# Fitting a minibinder to an IS66 family transposase

A tyrosine, with its broad aromatic ring and polar hydroxyl tip, sits on a helix of our target, an IS66 family transposase from Limosilactobacillus reuteri. Around it lie leucines, lysines and arginines, and against this surface rests a 64-residue minibinder.

Target sequence (possibly one domain of the protein): MSIWTAYCLVHIRREFYHITCLLNKEQLKNSKAYRVLQLMRPIFHEEKQLTYSNHKEKLVQRRLHVKPLMDKLYTYLENISFPQGRLKAAINNALKLRKRVYQIFEDGRVPLTNNPVEQAIRPSTLIRKNSLFAKSSA

Starting binder: SYEEDLEMVPIMRFLIEMNQEDPPPPLEDLEAHRRRIRNNIDDPDMVADLLAKVDAIEARVLAQ

Predicted complex (target, then binder):
Amino acid sequence: MSIWTAYCLVHIRREFYHITCLLNKEQLKNSKAYRVLQLMRPIFHEEKQLTYSNHKEKLVQRRLHVKPLMDKLYTYLENISFPQGRLKAAINNALKLRKRVYQIFEDGRVPLTNNPVEQAIRPSTLIRKNSLFAKSSA
Amino acid sequence: SYEEDLEMVPIMRFLIEMNQEDPPPPLEDLEAHRRRIRNNIDDPDMVADLLAKVDAIEARVLAQ
Repeated sequence: MSIWTAYCLVHIRREFYHITCLLNKEQLKNSKAYRVLQLMRPIFHEEKQLTYSNHKEKLVQRRLHVKPLMDKLYTYLENISFPQGRLKAAINNALKLRKRVYQIFEDGRVPLTNNPVEQAIRPSTLIRKNSLFAKSSA
Repeated sequence: SYEEDLEMVPIMRFLIEMNQEDPPPPLEDLEAHRRRIRNNIDDPDMVADLLAKVDAIEARVLAQ
């Protein structure tokens, strides 16, 4: 379903978050699921910080600021050796959905999140022509 | 122990912040996180500080 495709990254994040809920404190701080979440947070942060006037500019900004972080996430996922149980299922699902997730780098109209109210009512003041470099230097 | 609590607070804070904005978490996830905070941190002041952050997220979710 195409709407489901647009929200794949949010579902992937939720699966790793729920894995962390099963871990005790010793397991959690050293867990691969926690590391995946650490790699995912800047993706959502950078997407939220993008400035653009139209969907074509949004696409350029995503490729510049978001795609390197997504590539880092998927490199990490590909290099996890011998995952077990729910972690294996979450990794395999994320890898299976890679092409659908990467559609955000082919079409600026494809949403990264599933908050349609916010997308439909976004005020023009959230779209700025300010310097984009300050946000990518973190 | 206090040292263990100091180690866990940044992790609990990260997990709170991870879910705070887009999309907002379902309320059951917030309650599960409250339980996790209480189960992993002994210092009552550290627990209270983290639970206040969860309460703030819940208030924003309910205001929508």

Every structure here is computed, and each change in binding is a prediction rather than a measurement.

That tyrosine is the target's Tyr17. The binder's first helix runs past it and along target Leu28, Tyr34 and Leu37, while a loop and the second helix meet target Arg14, His18, Thr20 and Lys25. Each candidate carries mutations in the binder and is compared with the incumbent, the best design so far.

## Candidate 1: p.Glu17Pro

The binder's Glu17, in the first helix, forms a salt bridge with target Arg41. What happens with proline there?

Result: The candidate is a far poorer predicted binder, with no reliable placement on the target. Proline removes the charge and cannot donate a helical backbone hydrogen bond, so it probably distorts the helix.

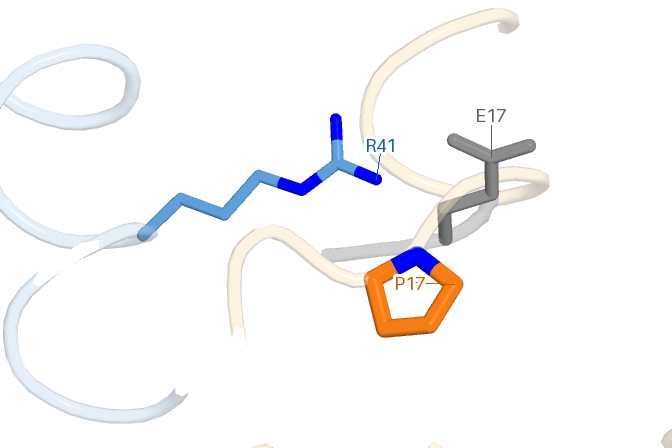
The p.Glu17Pro variant laid onto the earlier pose by target Arg41, with the old side chain gray, the new one orange and target residues blue. Dashes in these pictures mark polar contacts in a single prediction; a bond that most other predictions lack is treated as absent in the text.

## Candidate 2: p.Leu15Ile

Binder Leu15, also in the first helix, rests against target Tyr17. How does its isomer compare?

Result: By the model, binding is much less likely, and no trustworthy pose emerges. Isoleucine branches right beside the backbone, which may suit this helical position badly, though there are no contacts to confirm it.

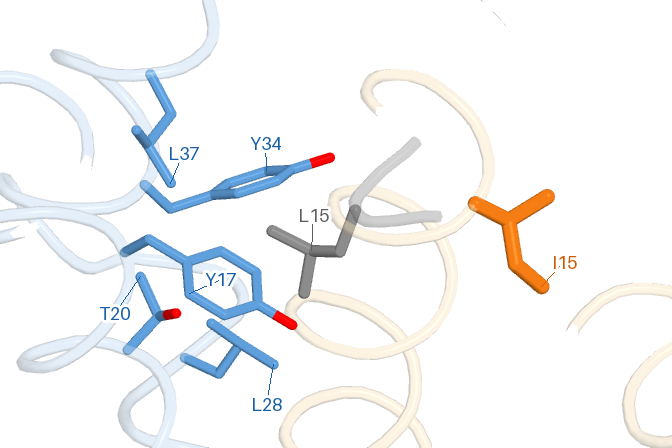
The p.Leu15Ile variant laid onto the earlier pose, with target Tyr17, Thr20, Leu28, Tyr34 and Leu37.

## Candidate 3: p.Asn19Phe, p.Asn40Phe and p.Ala48Ser

On the binder, Asn19 in the first helix touches target Tyr17, Asn40 in the second touches target Lys25, and Ala48 in the third has no steady partner. What do two rings and a serine do?

Result: This is a far better predicted binder, and all three mutations carry forward. Phe19 lies against target Tyr17, Phe40 spreads across target Asn24, Lys25 and Leu28, and Ser48 stays off the interface. Binder Met8 also reaches target Lys29. The rings plausibly bury more nonpolar surface, but this comparison cannot divide the credit.

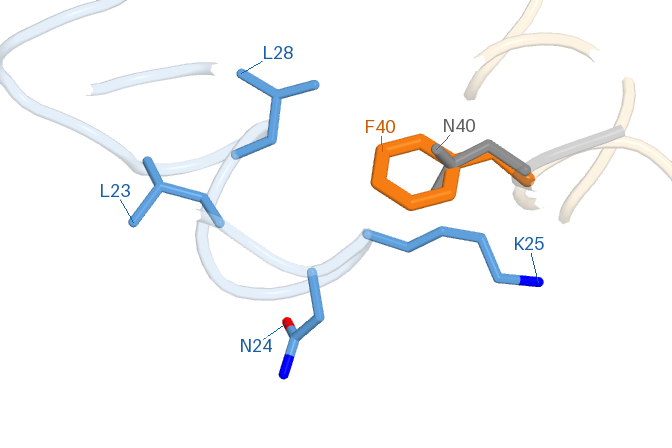
The p.Asn40Phe mutation beside target Leu23, Asn24, Lys25 and Leu28.

## Candidate 4: p.Phe40Gly

The binder's Phe40 now covers target Asn24, Lys25 and Leu28. What follows from removing its side chain?

Result: The model finds this candidate far less likely to bind. Gly40 only grazes target Lys25, and binder Met8 loses target Lys29. The ring's packing seems important, although glycine may also loosen the helix.

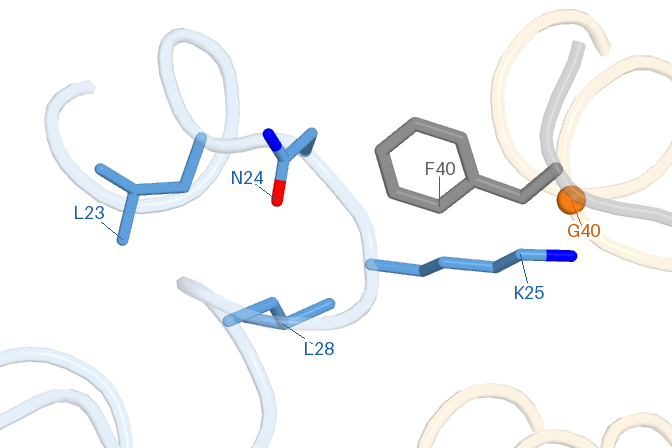
The p.Phe40Gly mutation with target Leu23, Asn24, Lys25 and Leu28.

## Candidate 5: p.Pro24Asp

Pro24, in the binder's loop, makes no lasting target contact. How does aspartate fare there?

Result: It makes a better predicted binder and joins the incumbent. Asp24's backbone hydrogen-bonds to target Arg14. Binder Asp22 gains a salt bridge to that arginine and escapes the like charge of target Glu118, while binder Asp29 engages target Tyr17 and His18 more closely. Removing proline may let the loop settle more comfortably.

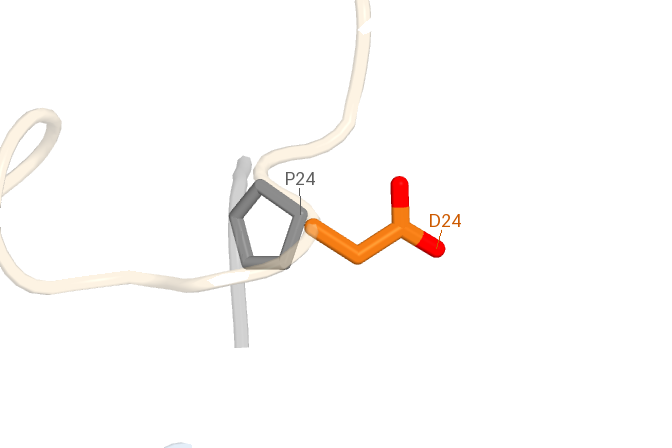
The p.Pro24Asp mutation, with the old binder laid onto the new pose and no target residue close enough to draw.

## Candidate 6: p.Glu4Met

Near the start of the first helix, binder Glu4 pairs with target Lys25. What if it becomes nonpolar?

Result: Predicted binding is about the same, so the incumbent stays. Met4 leans on the same lysine, perhaps trading charge attraction for comparable packing.

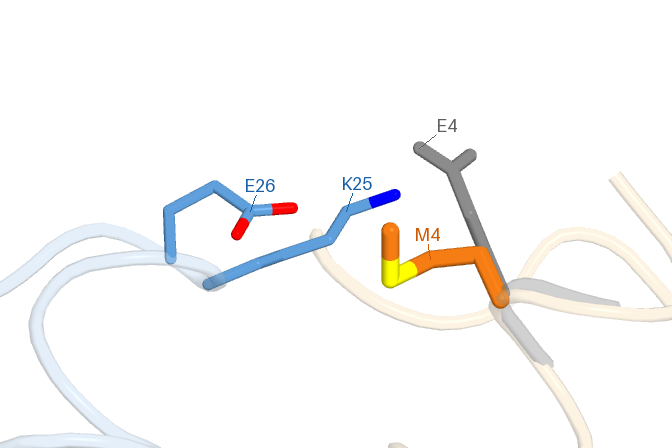
The p.Glu4Met mutation near target Lys25 and Glu26.

## Candidate 7: p.Arg13Asn

The binder's Arg13 is in the first helix, without a regular target partner. Does asparagine change anything?

Result: The candidate is about as likely to bind, by the model, and is not kept. Asn13 finds no partner either, which probably explains the tie.

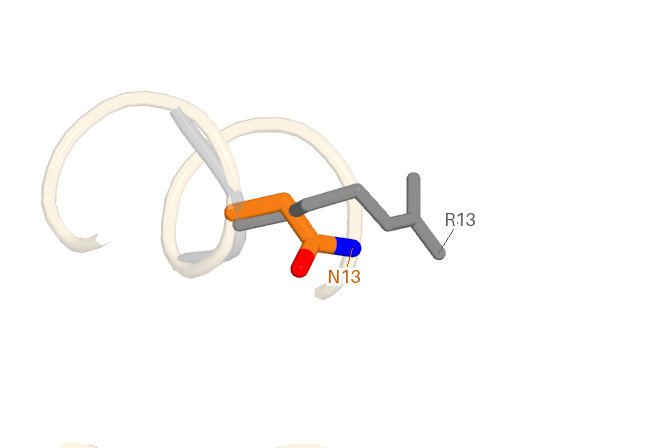
The p.Arg13Asn mutation, with the old binder laid onto the new pose and no target residue within drawing range.

## Candidate 8: p.Leu15Ala, p.Phe19Ala and p.Phe40Pro

Binder Leu15 now only brushes target Tyr17 and Leu37, and Phe19 rests on that tyrosine. Phe40 covers target Asn24, Lys25 and Leu28, its backbone hydrogen-bonding to the lysine. What happens when all three change?

Result: A much poorer predicted binder emerges, with no dependable pose. Lost nonpolar bulk and a proline in the second helix could both contribute.

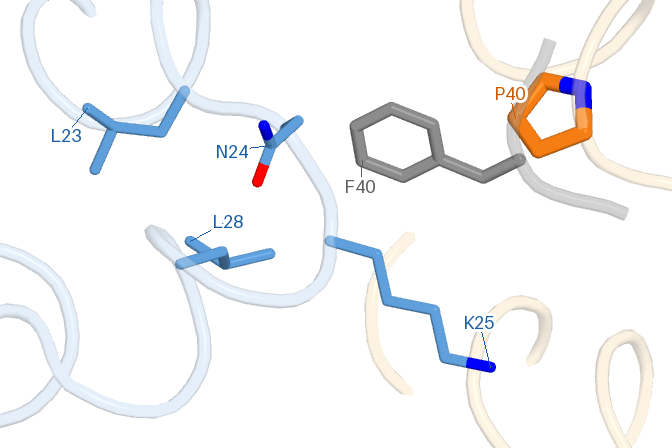
The p.Phe40Pro mutation with target Leu23, Asn24, Lys25 and Leu28.

## Candidate 9: p.Asp22Ala, p.Asp29Phe and p.Arg36Tyr

The binder's loop residue Asp22 pairs with target Arg14. In its second helix, Asp29 hydrogen-bonds to target Tyr17 and His18, while Arg36 bonds to target Thr20 and touches Cys21. How do less polar replacements compare?

Result: Binding becomes far less likely, by the model. Ala22 just skims target Arg13, Phe29 lies against target Arg14, Tyr17 and His18, and Tyr36 hydrogen-bonds to the target backbone from Thr20 to Leu23. Binder Glu21 loses a salt bridge to target Arg13, and Asp24 its bond to target Arg14. The new contacts apparently cannot replace the old polar network, though no single mutation can be blamed.

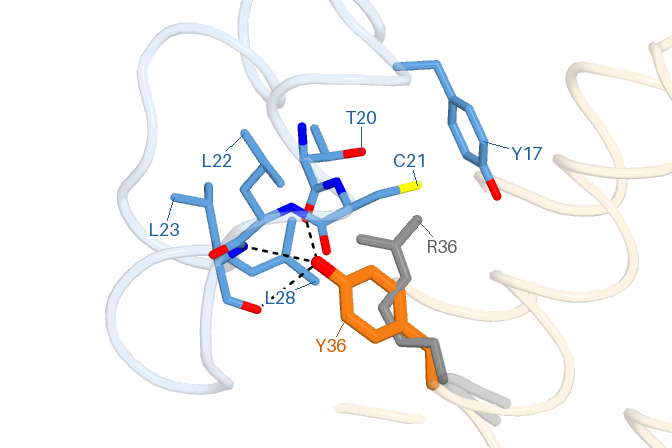
The p.Arg36Tyr mutation beside target Tyr17, Thr20, Cys21, Leu22, Leu23 and Leu28.

## Candidate 10: p.Glu21Tyr, p.Asp22Arg and p.Arg36Lys

Where the first helix meets the loop, binder Glu21 and Asp22 pair with target Arg13 and Arg14, respectively. Binder Arg36 holds target Thr20 and Cys21. What does this reshuffling of charge do?

Result: The candidate is a far poorer predicted binder. The pose shifts: Tyr21 rests on target Arg13, Arg22 has no steady partner, and Lys36 bonds to the backbone of target Thr20 and Cys21. Binder Asp24 and Pro26 both leave target Arg14. Added positive charge facing target arginines is a plausible cause, but is not tested alone.

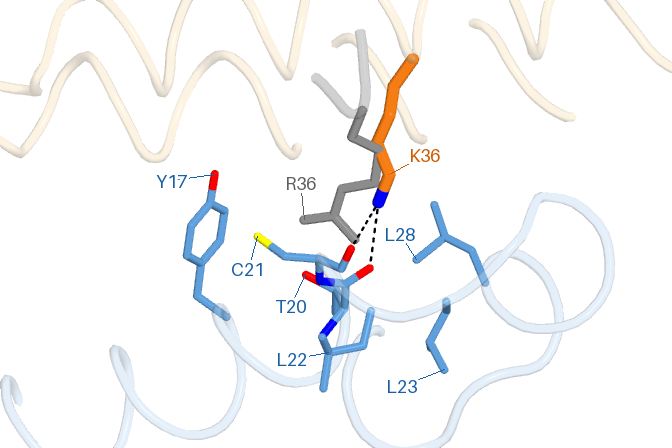
The p.Arg36Lys mutation beside target Tyr17, Thr20, Cys21, Leu22, Leu23 and Leu28.

## Candidate 11: p.Met18Gln

From the first helix, binder Met18 touches target Arg13, Tyr17 and Leu37. How does a polar residue of similar length fare?

Result: The model sees little difference in binding, and Met18 stays. Gln18 keeps target Arg13 and Tyr17 but misses Leu37, while binder Leu15 moves closer to the tyrosine. Reach may matter more here than a nonpolar tip.

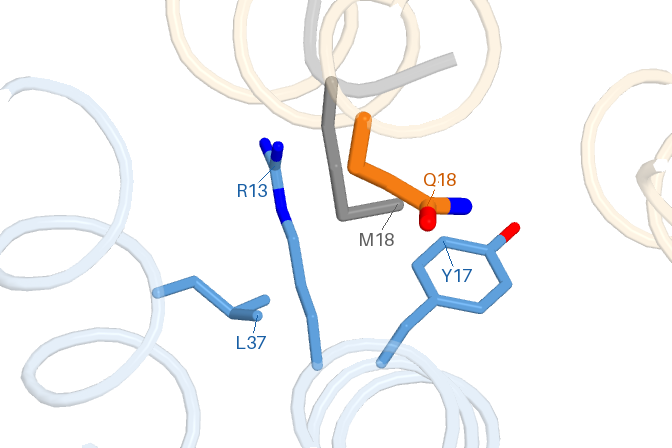
The p.Met18Gln mutation with target Arg13, Tyr17 and Leu37.

## Candidate 12: p.Leu15Phe

The incumbent's Leu15 makes only glancing contact with target Tyr17 and Leu37. What does a ring do here?

Result: This candidate is more likely to bind, by the model, and becomes the incumbent. Phe15 nestles among target Tyr17, Thr20, Leu28, Tyr34 and Leu37, although binder Met18 gives up Leu37. The ring seems to fill a hollow that leucine leaves partly empty, without isoleucine's branching beside the backbone.

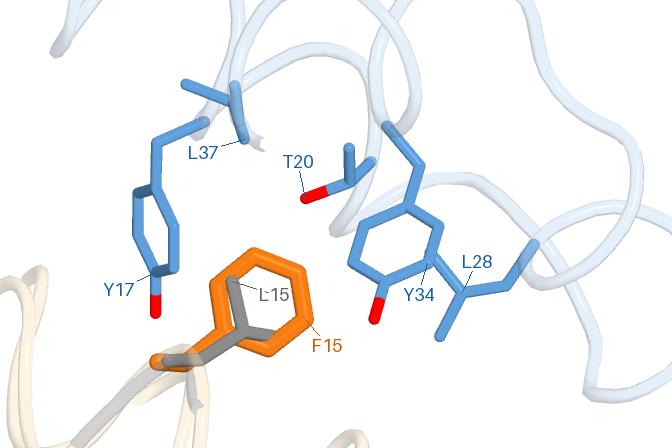
The p.Leu15Phe mutation among target Tyr17, Thr20, Leu28, Tyr34 and Leu37, with the old binder laid onto the new pose.

## Candidate 13: p.Ala63Lys

Binder Ala63, near the end of the third helix, has no persistent target contact. Does a positive charge register there?

Result: Predicted binding holds level, and the mutation is set aside. Lys63 also stays clear of the target, presumably too distant to matter.

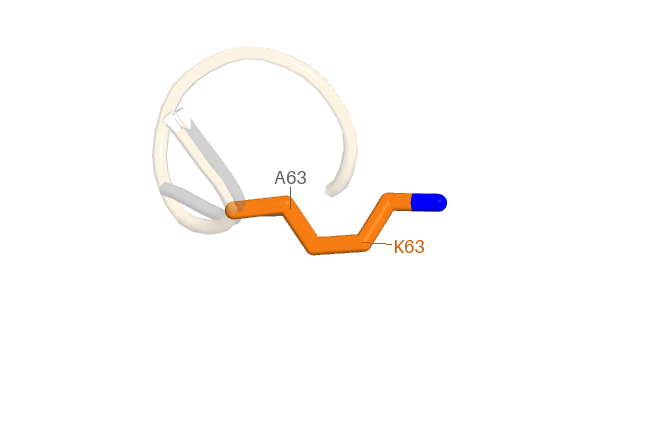
The p.Ala63Lys mutation, with the old binder laid onto the new pose and no target residue near enough to show.

## Candidate 14: p.Phe40Met

Binder Phe40 still lies across target Asn24, Lys25 and Leu28. How does flexible methionine compare?

Result: The two are similarly likely to bind, by the model, so Phe40 remains. Met40 covers the same residues and adds a backbone hydrogen bond to target Lys25, suggesting that an aromatic ring is not essential.

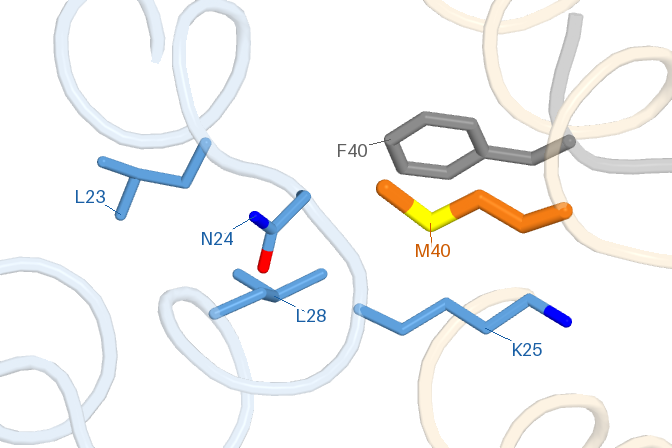
The p.Phe40Met mutation with target Leu23, Asn24, Lys25 and Leu28.

## Candidate 15: p.Asp24Glu

The binder's Asp24 bonds to target Arg14 through its backbone. What does a longer acid do?

Result: It is neither a better nor a poorer predicted binder, and Asp24 stays. Glu24 keeps the bond, as suits a backbone interaction. Salt bridges appear from binder Glu21 to target Arg41 and from binder Asp22 to target Arg13, without evident benefit.

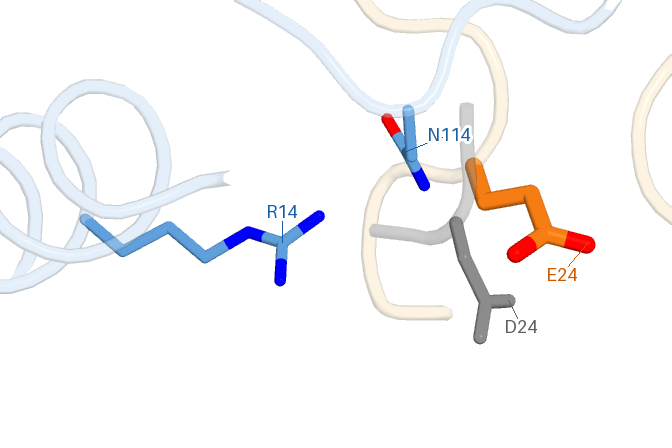
The p.Asp24Glu mutation near target Arg14 and Asn114.

## Candidate 16: p.Phe40Gly

With Asp24 and Phe15 in the binder, Phe40 continues to cover target Asn24, Lys25 and Leu28. How does glycine fare in this setting?

Result: It gives a poorer predicted binder, though by less than before. Gly40 offers only a backbone hydrogen bond to target Lys25, and binder Glu7 stops resting against target Lys29. The intervening mutations may cushion the lost packing.

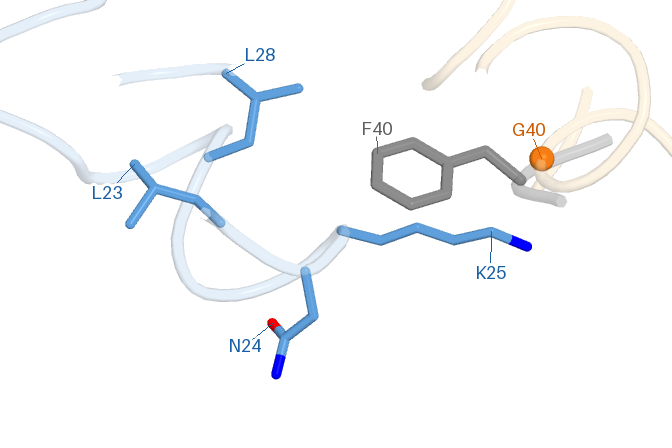
The p.Phe40Gly mutation in the updated binder, with target Leu23, Asn24, Lys25 and Leu28.

## Candidate 17: p.Phe40Leu

What if leucine takes over binder Phe40's place against target Asn24, Lys25 and Leu28?

Result: The model rates it less likely to bind. Leu40 reaches only target Lys25, and the second helix's hydrogen bonds to target Tyr17 and Thr20 are rearranged or lost. Leucine is nonpolar but probably too short to span the patch as methionine does.

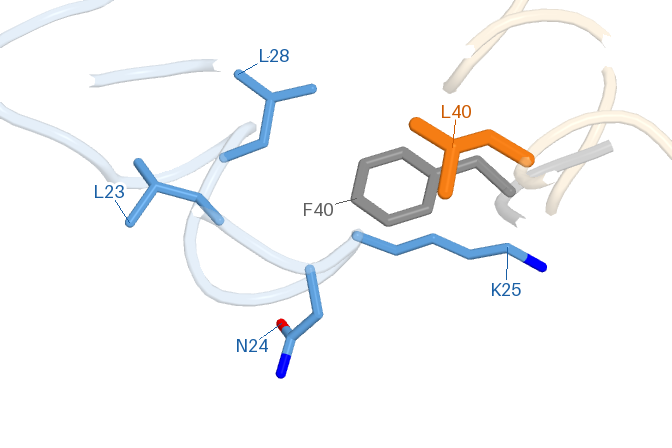
The p.Phe40Leu mutation with target Leu23, Asn24, Lys25 and Leu28.

## Candidate 18: p.Phe40Gln

How does polar glutamine compare with binder Phe40 on that same patch of target Asn24, Lys25 and Leu28?

Result: The candidate is a poorer predicted binder. Gln40 touches target Lys25 and hydrogen-bonds to the backbone of target Leu23, but no longer covers Asn24 or Leu28. That bond seems not to repay the lost nonpolar contact.

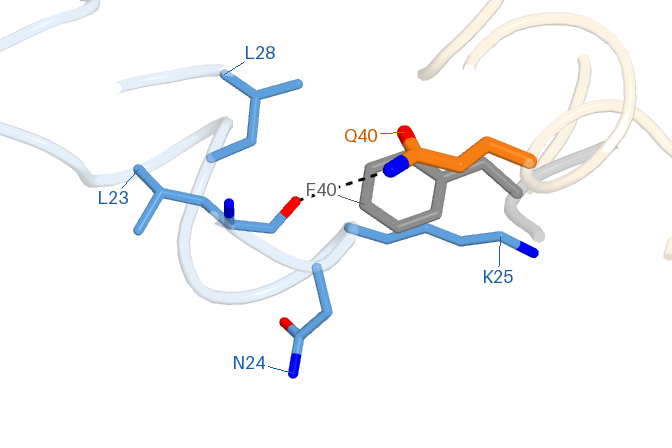
The p.Phe40Gln mutation with target Leu23, Asn24, Lys25 and Leu28.

## Candidate 19: p.Asp24His

Binder Asp24 holds target Arg14 by a backbone hydrogen bond. What happens with histidine in the loop?

Result: Predicted binding is essentially unchanged, and the incumbent stands. His24 drops that bond and lightly brushes target Asn114 and Pro116. Binder Asp22 loses its salt bridge to target Arg14, while binder Glu21 gains one to target Arg41. The earlier gain here may therefore owe more to removing proline than to any particular bond or charge.

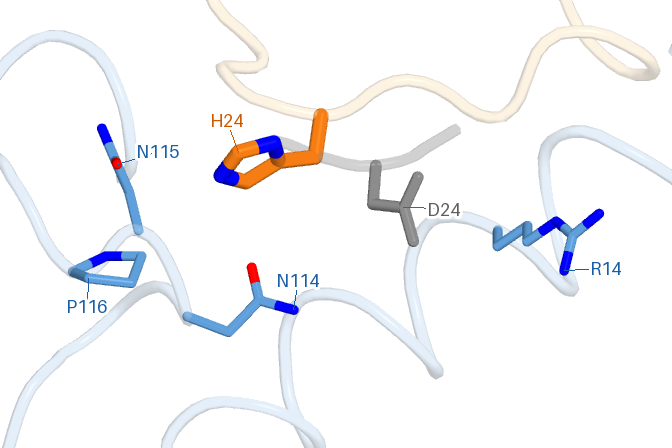
The p.Asp24His mutation near target Arg14, Asn114, Asn115 and Pro116.

## The overall best design

Candidate 12 is the best, combining p.Leu15Phe, p.Asn19Phe, p.Pro24Asp, p.Asn40Phe and p.Ala48Ser. It is a far better predicted binder than the start, with a confidently modelled interface.

Final binder: SYEEDLEMVPIMRFFIEMFQEDPDPPLEDLEAHRRRIRNFIDDPDMVSDLLAKVDAIEARVLAQ

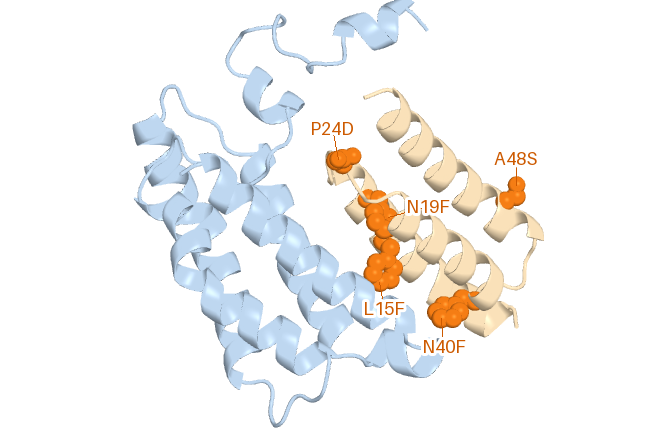
The whole final complex, with the target pale blue, the binder pale orange and side chains that differ from the start as orange spheres.

## What this target wants

The predictions favor broad nonpolar contact around target Tyr17, Leu28, Tyr34 and Leu37. Phenylalanine at binder position 15 fills this region, alongside the untested Ile11 and Phe14 and the never separately tested Phe19. Binder position 40 does best with a long nonpolar side chain, phenylalanine or methionine, spanning target Asn24, Lys25 and Leu28.

Around that core, the predictions favor keeping the binder's polar set: Glu21 and Asp22 near target Arg13 and Arg14, Asp29 at target Tyr17 and His18, and Arg36 at target Thr20. That evidence comes only from grouped mutations. Binder position 24 accepts aspartate, glutamate or histidine, and positions 4, 13, 18 and 63 tolerate the substitutions tried.

In the binder, the predictions argue against proline at 17 or 24, isoleucine at 15, and glycine, leucine or glutamine at 40. More tentatively, they discourage positive charge facing the target's arginines.